Biochemist: The target is the FKBP-type PPIase domain of Prochlorococcus marinus trigger factor, and the binder is a 90-residue minibinder.

Target sequence: GDIAVVSFSGTYDDDGSAIEGGSSESMDVDLEDGQMIPGFVEGIIGMSLGSEKTVDCHFPDDYSKEDARGRKASFVINLKELKTRELP

Starting design: SVKDAFAYANLFFARMEPRMKAALKYLDDDDKKVIKKANRAMKKMDKVIDKAAAEEDDDNKELVKEIQEAMGDFMDAFKDTEAAVRKKLQ

The two are predicted to dock like this:
């Protein structure tokens, strides 16, 4: 499976505020394991290296973290690298 | 860094908590050990995310490790929960 190295920053759609714990300058994202918030990985698929894209996500209505619960989010994602995962 | 681990854990938990809760709906009193493990794993994730949000030292390697362990423990509990659900559906 492929690994994308991204930077991103997230804001809530309703008030434009920054998502606490919603940004990273460099994160390795497994594009096949399905463990990330819905929409995030799907938005990365098909991006060109060095490109930027805004991806819409939605925190679940029953999410334990009240500040994020049920809120719509926009993540500005920059694709920095594409790596092929090599298994031992 | 704590900031990167926090971001990963947030996006991970947003995906995985509802999956665990949905799977647990299929279980009953016969599965109490599996249910207890799953509930403990969810509480641990909730706690480490709170710790990460409050952490001022981005180089707190012990907290980064604690966050990673919480995600691993969550996945172990989730696999056990899924196995129990499959057994119920036979």
């Amino acid at each position: 499976g492929d690994i994308a190295v991204v930077s991103f920053s997230g804001t809530y759609d309703d008030d434009g505020s920054a998502i606490e714990g919603g940004s990273s300058e460099s994160m390795d994202v497994d594009l096949e394991d399905g463990q990330m918030i819905p929409g995030f990985v799907e938005g990365i698929i098909g991006m060109s290296l060095g490109s930027e894209k805004t991806v819409d996500c939605h925190f679940p209505d029953d999410y334990s973290k009240e500040d994020a619960r049920g809120r719509k989010a926009s993540f500005v994602i920059n694709l920095k690298e594409l790596k092929t995962r090599e298994l031992p | 860094s704590v900031k990167d681990a926090f971001a990963y854990a947030n996006l991970f938990f947003a995906r995985m908590e509802p999956r665990m809760k949905a799977a647990l709906k299929y279980l009953d009193d016969d599965d109490k050990k599996v249910i207890k493990k799953a509930n403990r794993a969810m509480k641990k994730m909730d706690k480490v995310i709170d710790k990460a949000a409050a952490e001022e030292d981005d180089d707190n390697k012990e907290l980064v490790k604690e966050i990673q362990e919480a995600m691993g423990d969550f996945m172990d509990a989730f696999k056990d929960t899924e196995a129990a659900v499959r057994k119920k559906l036979q």

How does this design sit?

Structural biologist: All structures and binding outcomes here are computer predictions, not measurements. The binder's first helix makes most of the contacts. Its Leu11 nestles among target Phe8, Met36, Ile37, Phe40 and Phe75, and its Ala14 rests against target Ile37, Phe59 and Tyr63. The second helix meets target Lys65, and the third touches target Gln35. This design is the current lead until another improves on it.

Biochemist: What happens with p.Phe6Tyr + p.Asp46Tyr + p.Asp50Thr in the binder?

Structural biologist: Predicted binding is far weaker. Binder Phe6 lies against target Glu20 and Gly21, while Asp46 and Asp50 on the second helix form salt bridges with target Lys65. The new design has no reliable placement. Removing both negative charges may matter, but the substitutions cannot be judged separately.

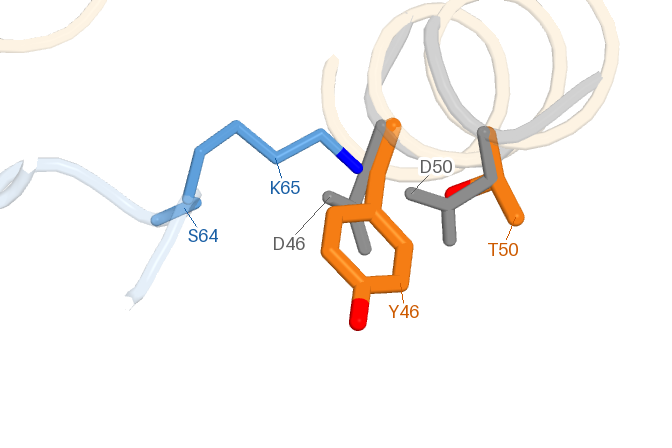
Substitutions p.Asp46Tyr + p.Asp50Thr are overlaid on the earlier pose near target Ser64 and Lys65, with old side chains gray, new ones orange and target residues blue. In every panel, a dashed line is a polar contact in that particular model; a bond that most other predictions lack is treated as absent in the text.

Biochemist: And p.Arg15Asp alone?

Structural biologist: It is predicted to destabilize the complex severely. Arg15, on the first helix, hydrogen-bonds to the backbone of target Gly34 and lies along Gln35, Met36 and Pro38 of that loop. With aspartate, no convincing arrangement emerges. A short acid may be poorly suited to backbone carbonyls and nonpolar side chains.

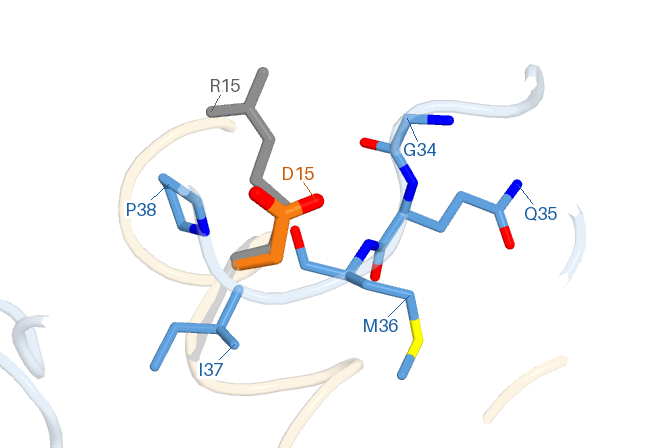
Substitution p.Arg15Asp is overlaid on the earlier pose beside target Gly34 through Pro38.

Biochemist: What about p.Arg15Glu + p.Glu17Ser?

Structural biologist: Another large predicted loss, with the binder's position uncertain. An acid again replaces binder Arg15, and serine may be too short to reproduce the hydrogen bonds from binder Glu17 to target Ser64. Either could contribute.

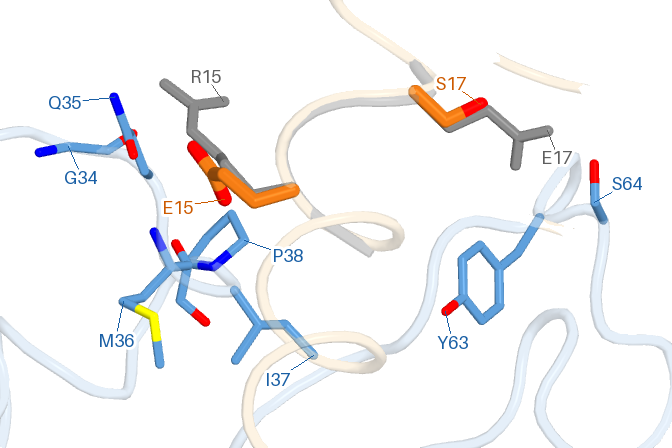
Substitutions p.Arg15Glu + p.Glu17Ser are overlaid on the earlier pose near target Gln35, Pro38 and Ser64.

Biochemist: How does p.Asn10Lys + p.Phe12Leu + p.Ile49Asp fare?

Structural biologist: It is predicted to diminish binding sharply. In the current lead, Asn10 hydrogen-bonds to the target backbone at Glu20 and Gly21, binder Phe12 touches target Gln35, and binder Ile49 leans on target Lys65. The new contacts cannot be read reliably, leaving the cause unresolved.

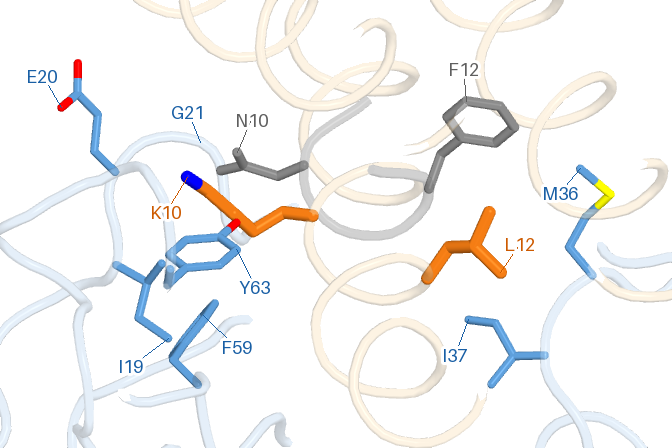
Substitutions p.Asn10Lys + p.Phe12Leu appear with target Glu20, Gly21 and Met36.

Biochemist: And p.Ala7Asn + p.Leu11Met + p.Glu17Val?

Structural biologist: The set is predicted to be strongly deleterious, and gives no dependable pose. Binder Ala7 only grazes the target around Gly21 and Ser23, so asparagine might crowd that spot. Methionine may fit the hydrophobic pocket differently from branched leucine, and valine cannot offer glutamate's hydrogen bonds to target Ser64.

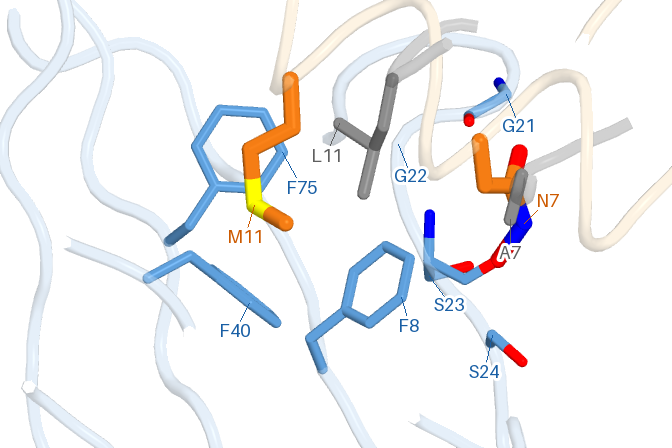
Substitutions p.Leu11Met + p.Ala7Asn appear with target Phe8, Ser23, Phe40 and Phe75.

Biochemist: What does p.Arg15Gly + p.Gly72Lys do?

Structural biologist: It is predicted to boost binding, and becomes the current lead. Binder Gly15 only brushes the loop that arginine lay along, while binder Arg19 takes over hydrogen bonding to the backbone of target Gly34. Binder Lys3 loses contact with target Ser23. Position 72, on the third helix, makes no lasting target contact either way, though lysine favors helices more than glycine does. Either substitution could be responsible.

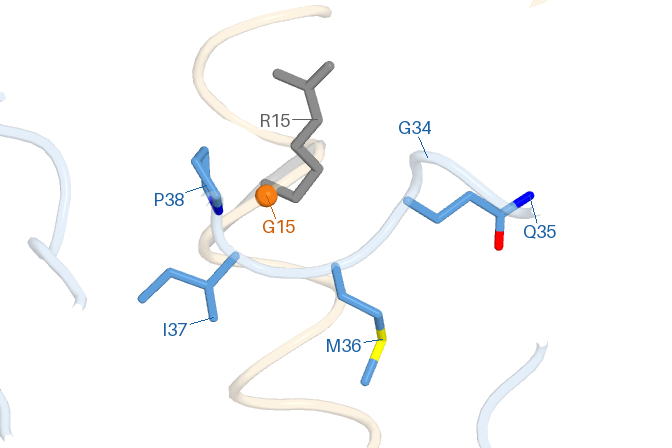
Substitution p.Arg15Gly is shown beside target Gly34 through Pro38.

Biochemist: How about p.Asp4Asn + p.Tyr8Arg + p.Ile67Leu?

Structural biologist: Predicted binding is stronger, so all three carry forward. Binder Asn4 keeps aspartate's hydrogen bond to target Ser24 and adds one to the backbone of target Ser26. Binder Arg8 gives up tyrosine's contact with target Met36, but stays against target Met27 and hydrogen-bonds to the backbone of target Asp28. New donors reaching exposed backbone plausibly help, although binder Leu67, away from the interface, cannot be ruled out.

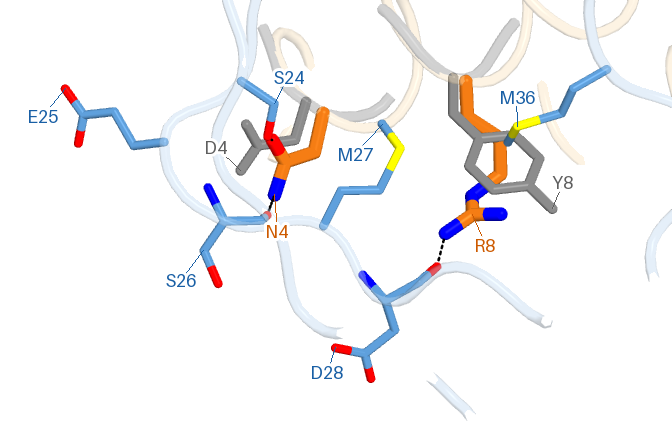
Substitutions p.Tyr8Arg + p.Asp4Asn appear with target Ser24 through Asp28 and Met36.

Biochemist: And p.Asn4Tyr + p.Ala7Tyr + p.Glu17Thr?

Structural biologist: A large predicted loss, without a trustworthy pose. It replaces the binder side chains that hydrogen-bond to target Ser24, Ser26 and Ser64, and puts a bulky ring at binder position 7, where room may be limited.

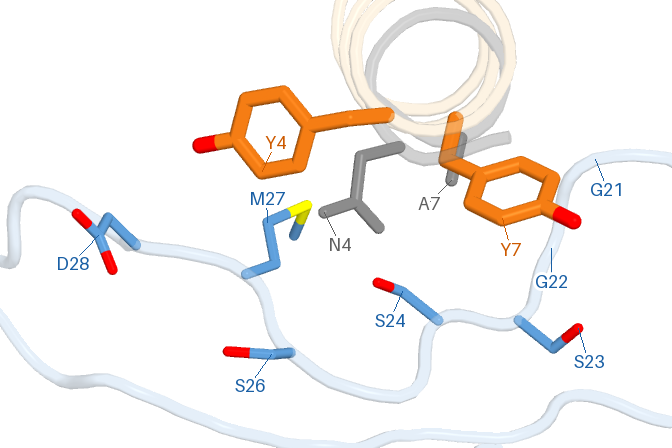
Substitutions p.Ala7Tyr + p.Asn4Tyr appear with target Gly21, Ser24 and Ser26.

Biochemist: What comes of p.Phe6Leu?

Structural biologist: It is predicted to stabilize the complex, and joins the current lead. Leucine keeps phenylalanine's contact with target Gly21 but leaves target Glu20, which now meets Ala53 of the binder's second helix. Binder Asn10 loses its backbone hydrogen bond to target Tyr63. Perhaps the smaller hydrophobic side chain lets the binder settle closer to the target's Glu20 loop.

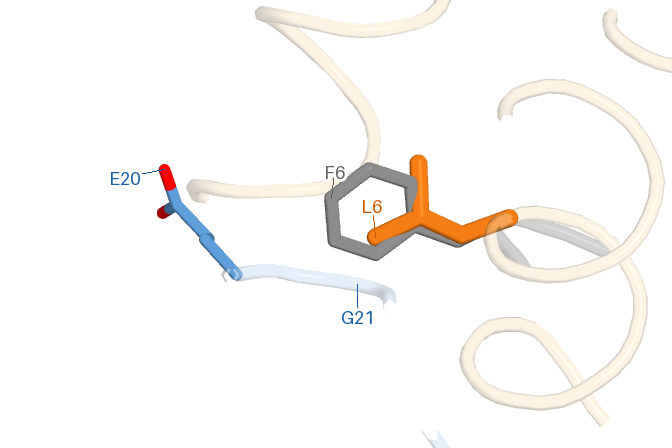
Substitution p.Phe6Leu is shown beside target Glu20 and Gly21.

Biochemist: What about p.Ala7Leu + p.Phe12Trp + p.Arg19His?

Structural biologist: Predicted binding is much weaker. Binder Leu7 gains packing against target residues including Phe8, Ile19 and Met27, and binder Trp12 adds a hydrogen bond to target Gln35. However, binder His19 lacks arginine's bond to target Gly34, and binder Asn10 loses its bonds to target Glu20 and Gly21. Those links to the backbone may outweigh the added packing.

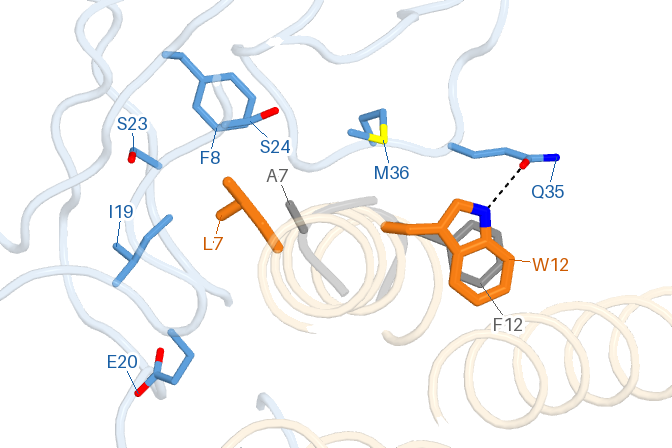
Substitutions p.Ala7Leu + p.Phe12Trp appear with target Phe8, Ile19 and Gln35.

Biochemist: And p.Leu11Gly + p.Phe13Arg?

Structural biologist: The pair is predicted to be highly deleterious, leaving no clear binding mode. Glycine removes the side chain that fills the pocket of target Phe8, Met36, Phe40 and Phe75, and may loosen the helix. Arginine introduces charge where binder Phe13 covers target Tyr63, Ser64 and the positively charged Lys65.

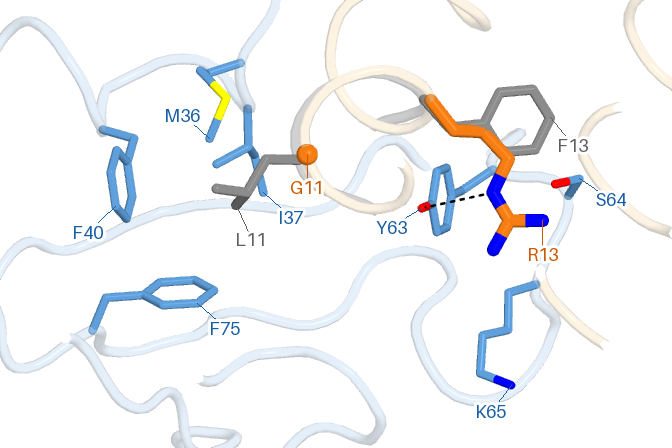
Substitutions p.Leu11Gly + p.Phe13Arg appear with target Phe40, Tyr63, Lys65 and Phe75.

Biochemist: How does p.Leu6Thr + p.Phe13Ile do?

Structural biologist: It is predicted to diminish binding greatly. Binder Thr6 scarcely reaches target Gly21, and binder Ile13 keeps only target Tyr63 among phenylalanine's partners. Binder Asn10 also loses its bond to target Glu20, and binder Asp46 its bonds to target Lys65. The smaller, beta-branched residues may support both target loops less well.

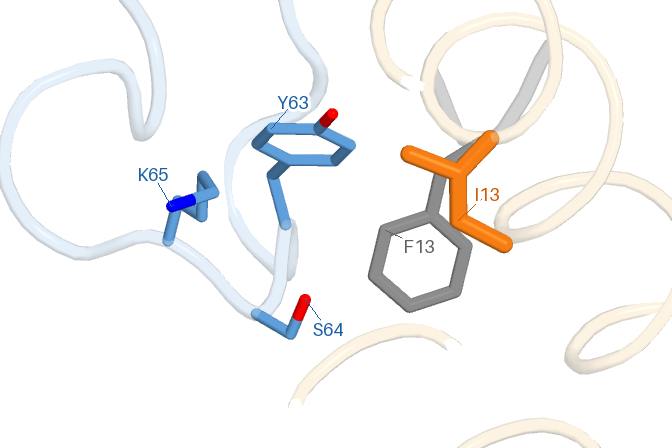
Substitution p.Phe13Ile is shown beside target Tyr63, Ser64 and Lys65.

Biochemist: What happens with p.Ala7Gln + p.Met75Tyr?

Structural biologist: The predicted loss is large. Binder Gln7 gains hydrogen bonds to target Ser23 and Ser24, while binder Asn4 loses its bond to target Ser26. On the third helix, Tyr75 touches target Gln35 as methionine does. These contacts do not readily explain so large a drop.

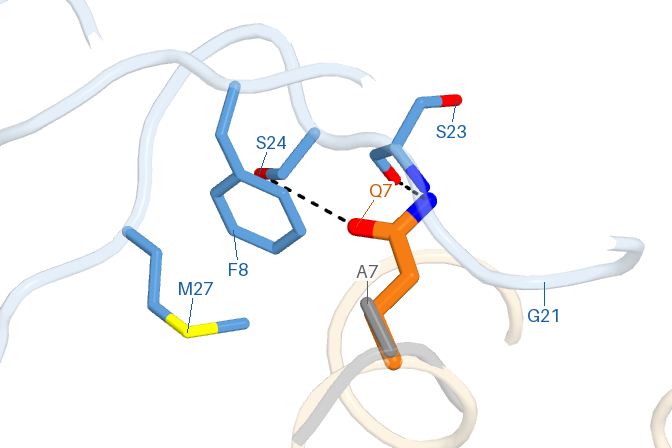
Substitution p.Ala7Gln is shown near target Gly21, Ser23 and Ser24.

Biochemist: And p.Asn10Phe + p.Met75Gln?

Structural biologist: Together they are predicted to destabilize the complex markedly. Binder Phe10 trades asparagine's hydrogen bonds for packing against target Ile19, Gly21 and Phe59. Binder Gln75 stays against target Gln35 and adds a hydrogen bond. I suspect the target loop misses its polar partner, though neither substitution is isolated.

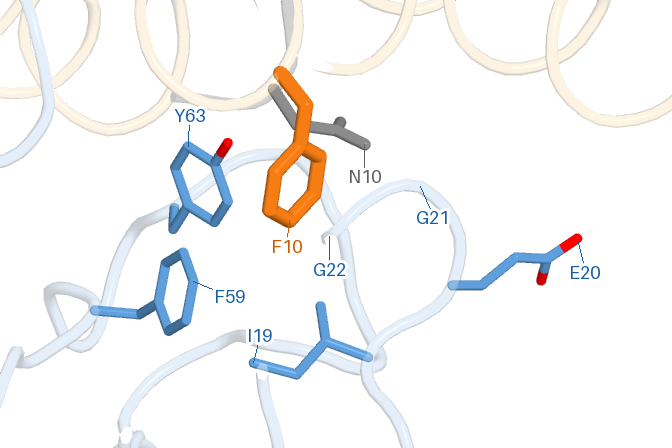
Substitution p.Asn10Phe is shown near target Ile19, Glu20, Gly21 and Phe59.

Biochemist: What of p.Ala14Lys + p.Glu17Ser + p.Arg19Lys?

Structural biologist: Predicted binding is far weaker, and the binder cannot be placed with confidence. Binder Ala14 tucks against target Ile37, Phe59 and Tyr63, where a long, charged lysine probably fits poorly. The other substitutions alter the side chains bonded to target Ser64 and Gly34.

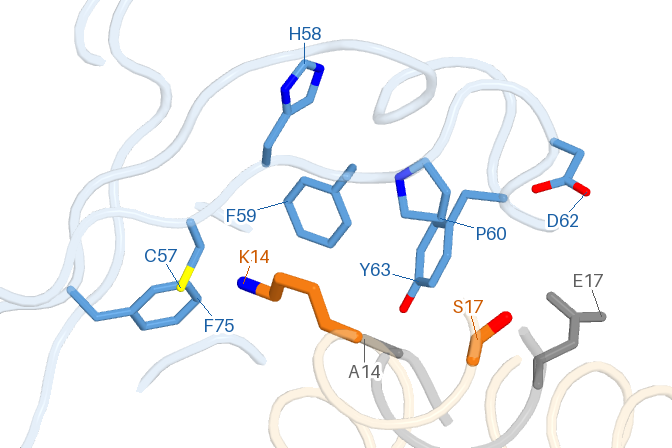
Substitutions p.Ala14Lys + p.Glu17Ser appear with target Phe59, Pro60 and Tyr63.

Biochemist: And p.Leu11Trp + p.Phe12Asn + p.Pro18Ile?

Structural biologist: That is predicted to be severely deleterious, again with no settled arrangement. Tryptophan may overfill the leucine pocket, but the contacts of binder Phe12 with target Gln35 and binder Pro18 with target Pro60 are also at stake.

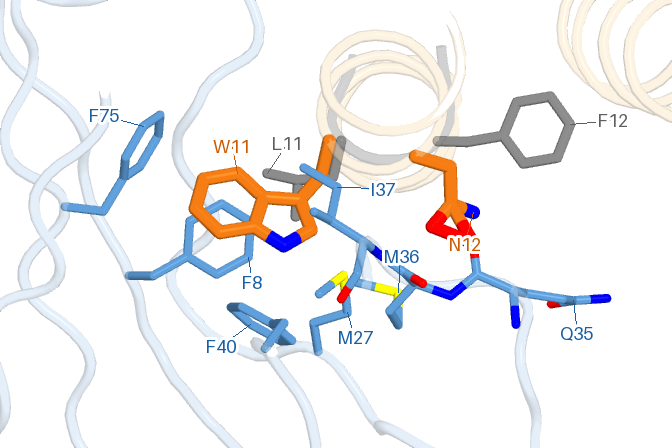
Substitutions p.Leu11Trp + p.Phe12Asn appear with target Phe8, Gln35, Phe40 and Phe75.

Biochemist: What does p.Asp46Glu do?

Structural biologist: It is predicted to be neutral, so the current lead keeps aspartate. Binder Glu46 loses the salt bridge and backbone hydrogen bond with target Lys65, and binder Phe13 also slips off that lysine. These particular contacts therefore seem dispensable, perhaps because water competes well for a surface charge.

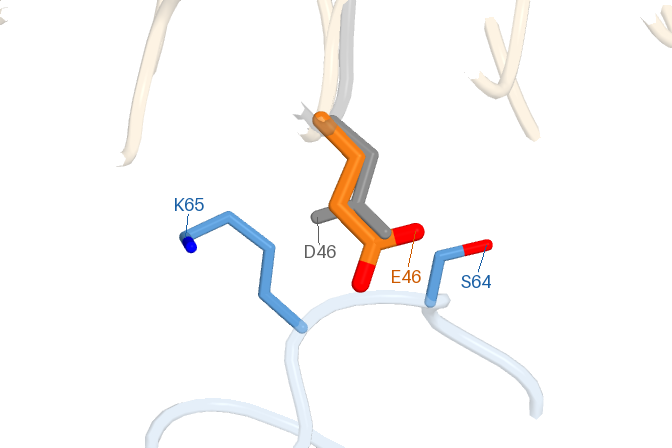
Substitution p.Asp46Glu is shown beside target Ser64 and Lys65.

Biochemist: How about p.Phe13Leu + p.Gly15Arg?

Structural biologist: It brings a large predicted loss. Binder Leu13 touches target Tyr63 but no longer Ser64 or Lys65. Binder Arg15 regains its old loop contacts, while binder Arg19 loses its bond to target Gly34. Reduced coverage at position 13 echoes the isoleucine design, but the returning arginine may share responsibility.

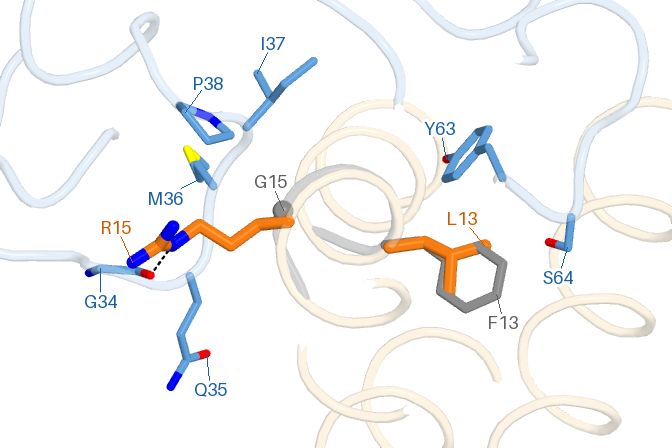
Substitutions p.Gly15Arg + p.Phe13Leu appear with target Gly34 through Pro38, Tyr63 and Ser64.

Biochemist: Which design comes out best?

Structural biologist: The one carrying p.Asp4Asn + p.Phe6Leu + p.Tyr8Arg + p.Arg15Gly + p.Ile67Leu + p.Gly72Lys. Its predicted binding is far stronger than the starting design's, and its interface is modelled confidently.

Final design: SVKNALARANLFFAGMEPRMKAALKYLDDDDKKVIKKANRAMKKMDKVIDKAAAEEDDDNKELVKELQEAMKDFMDAFKDTEAAVRKKLQ

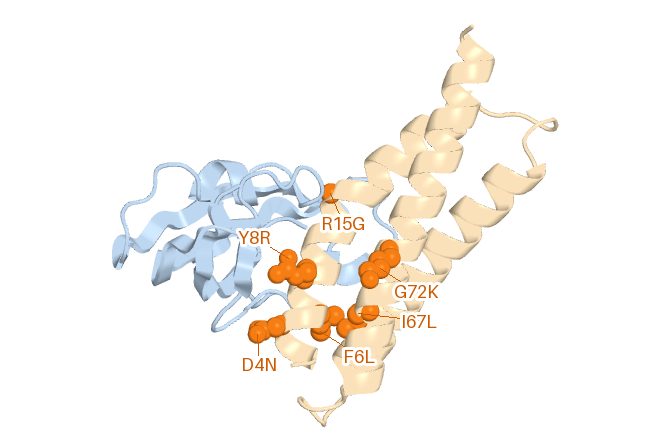
The whole final complex shows the target in pale blue, the binder in pale orange, and side chains differing from the start as orange spheres.

Biochemist: So what does this target want from a binder?

Structural biologist: The predictions favor a helix with a nonpolar center: Leu11 in the target's aromatic pocket, small Ala14 beside it, and aromatic Phe13 across target Tyr63 to Lys65. Around that center, they favor hydrogen bonds to the target backbone, made by binder Asn4, Arg8, Asn10, Glu17 and Arg19. At binder position 6 they prefer leucine to phenylalanine, the only gain traced to a single substitution. Glycine is compatible with binder position 15, and position 46 accepts either acid.

They disfavor an acid at binder position 15, most directly aspartate. Designs that enlarge Ala7 or Ala14, or replace Asn10, Leu11, Phe12, Phe13, Glu17 or Arg19, all show large predicted losses, though always with other substitutions present, so those cautions are tentative. Extra contacts alone bring no assured predicted gain, especially when existing hydrogen bonds to the target backbone disappear.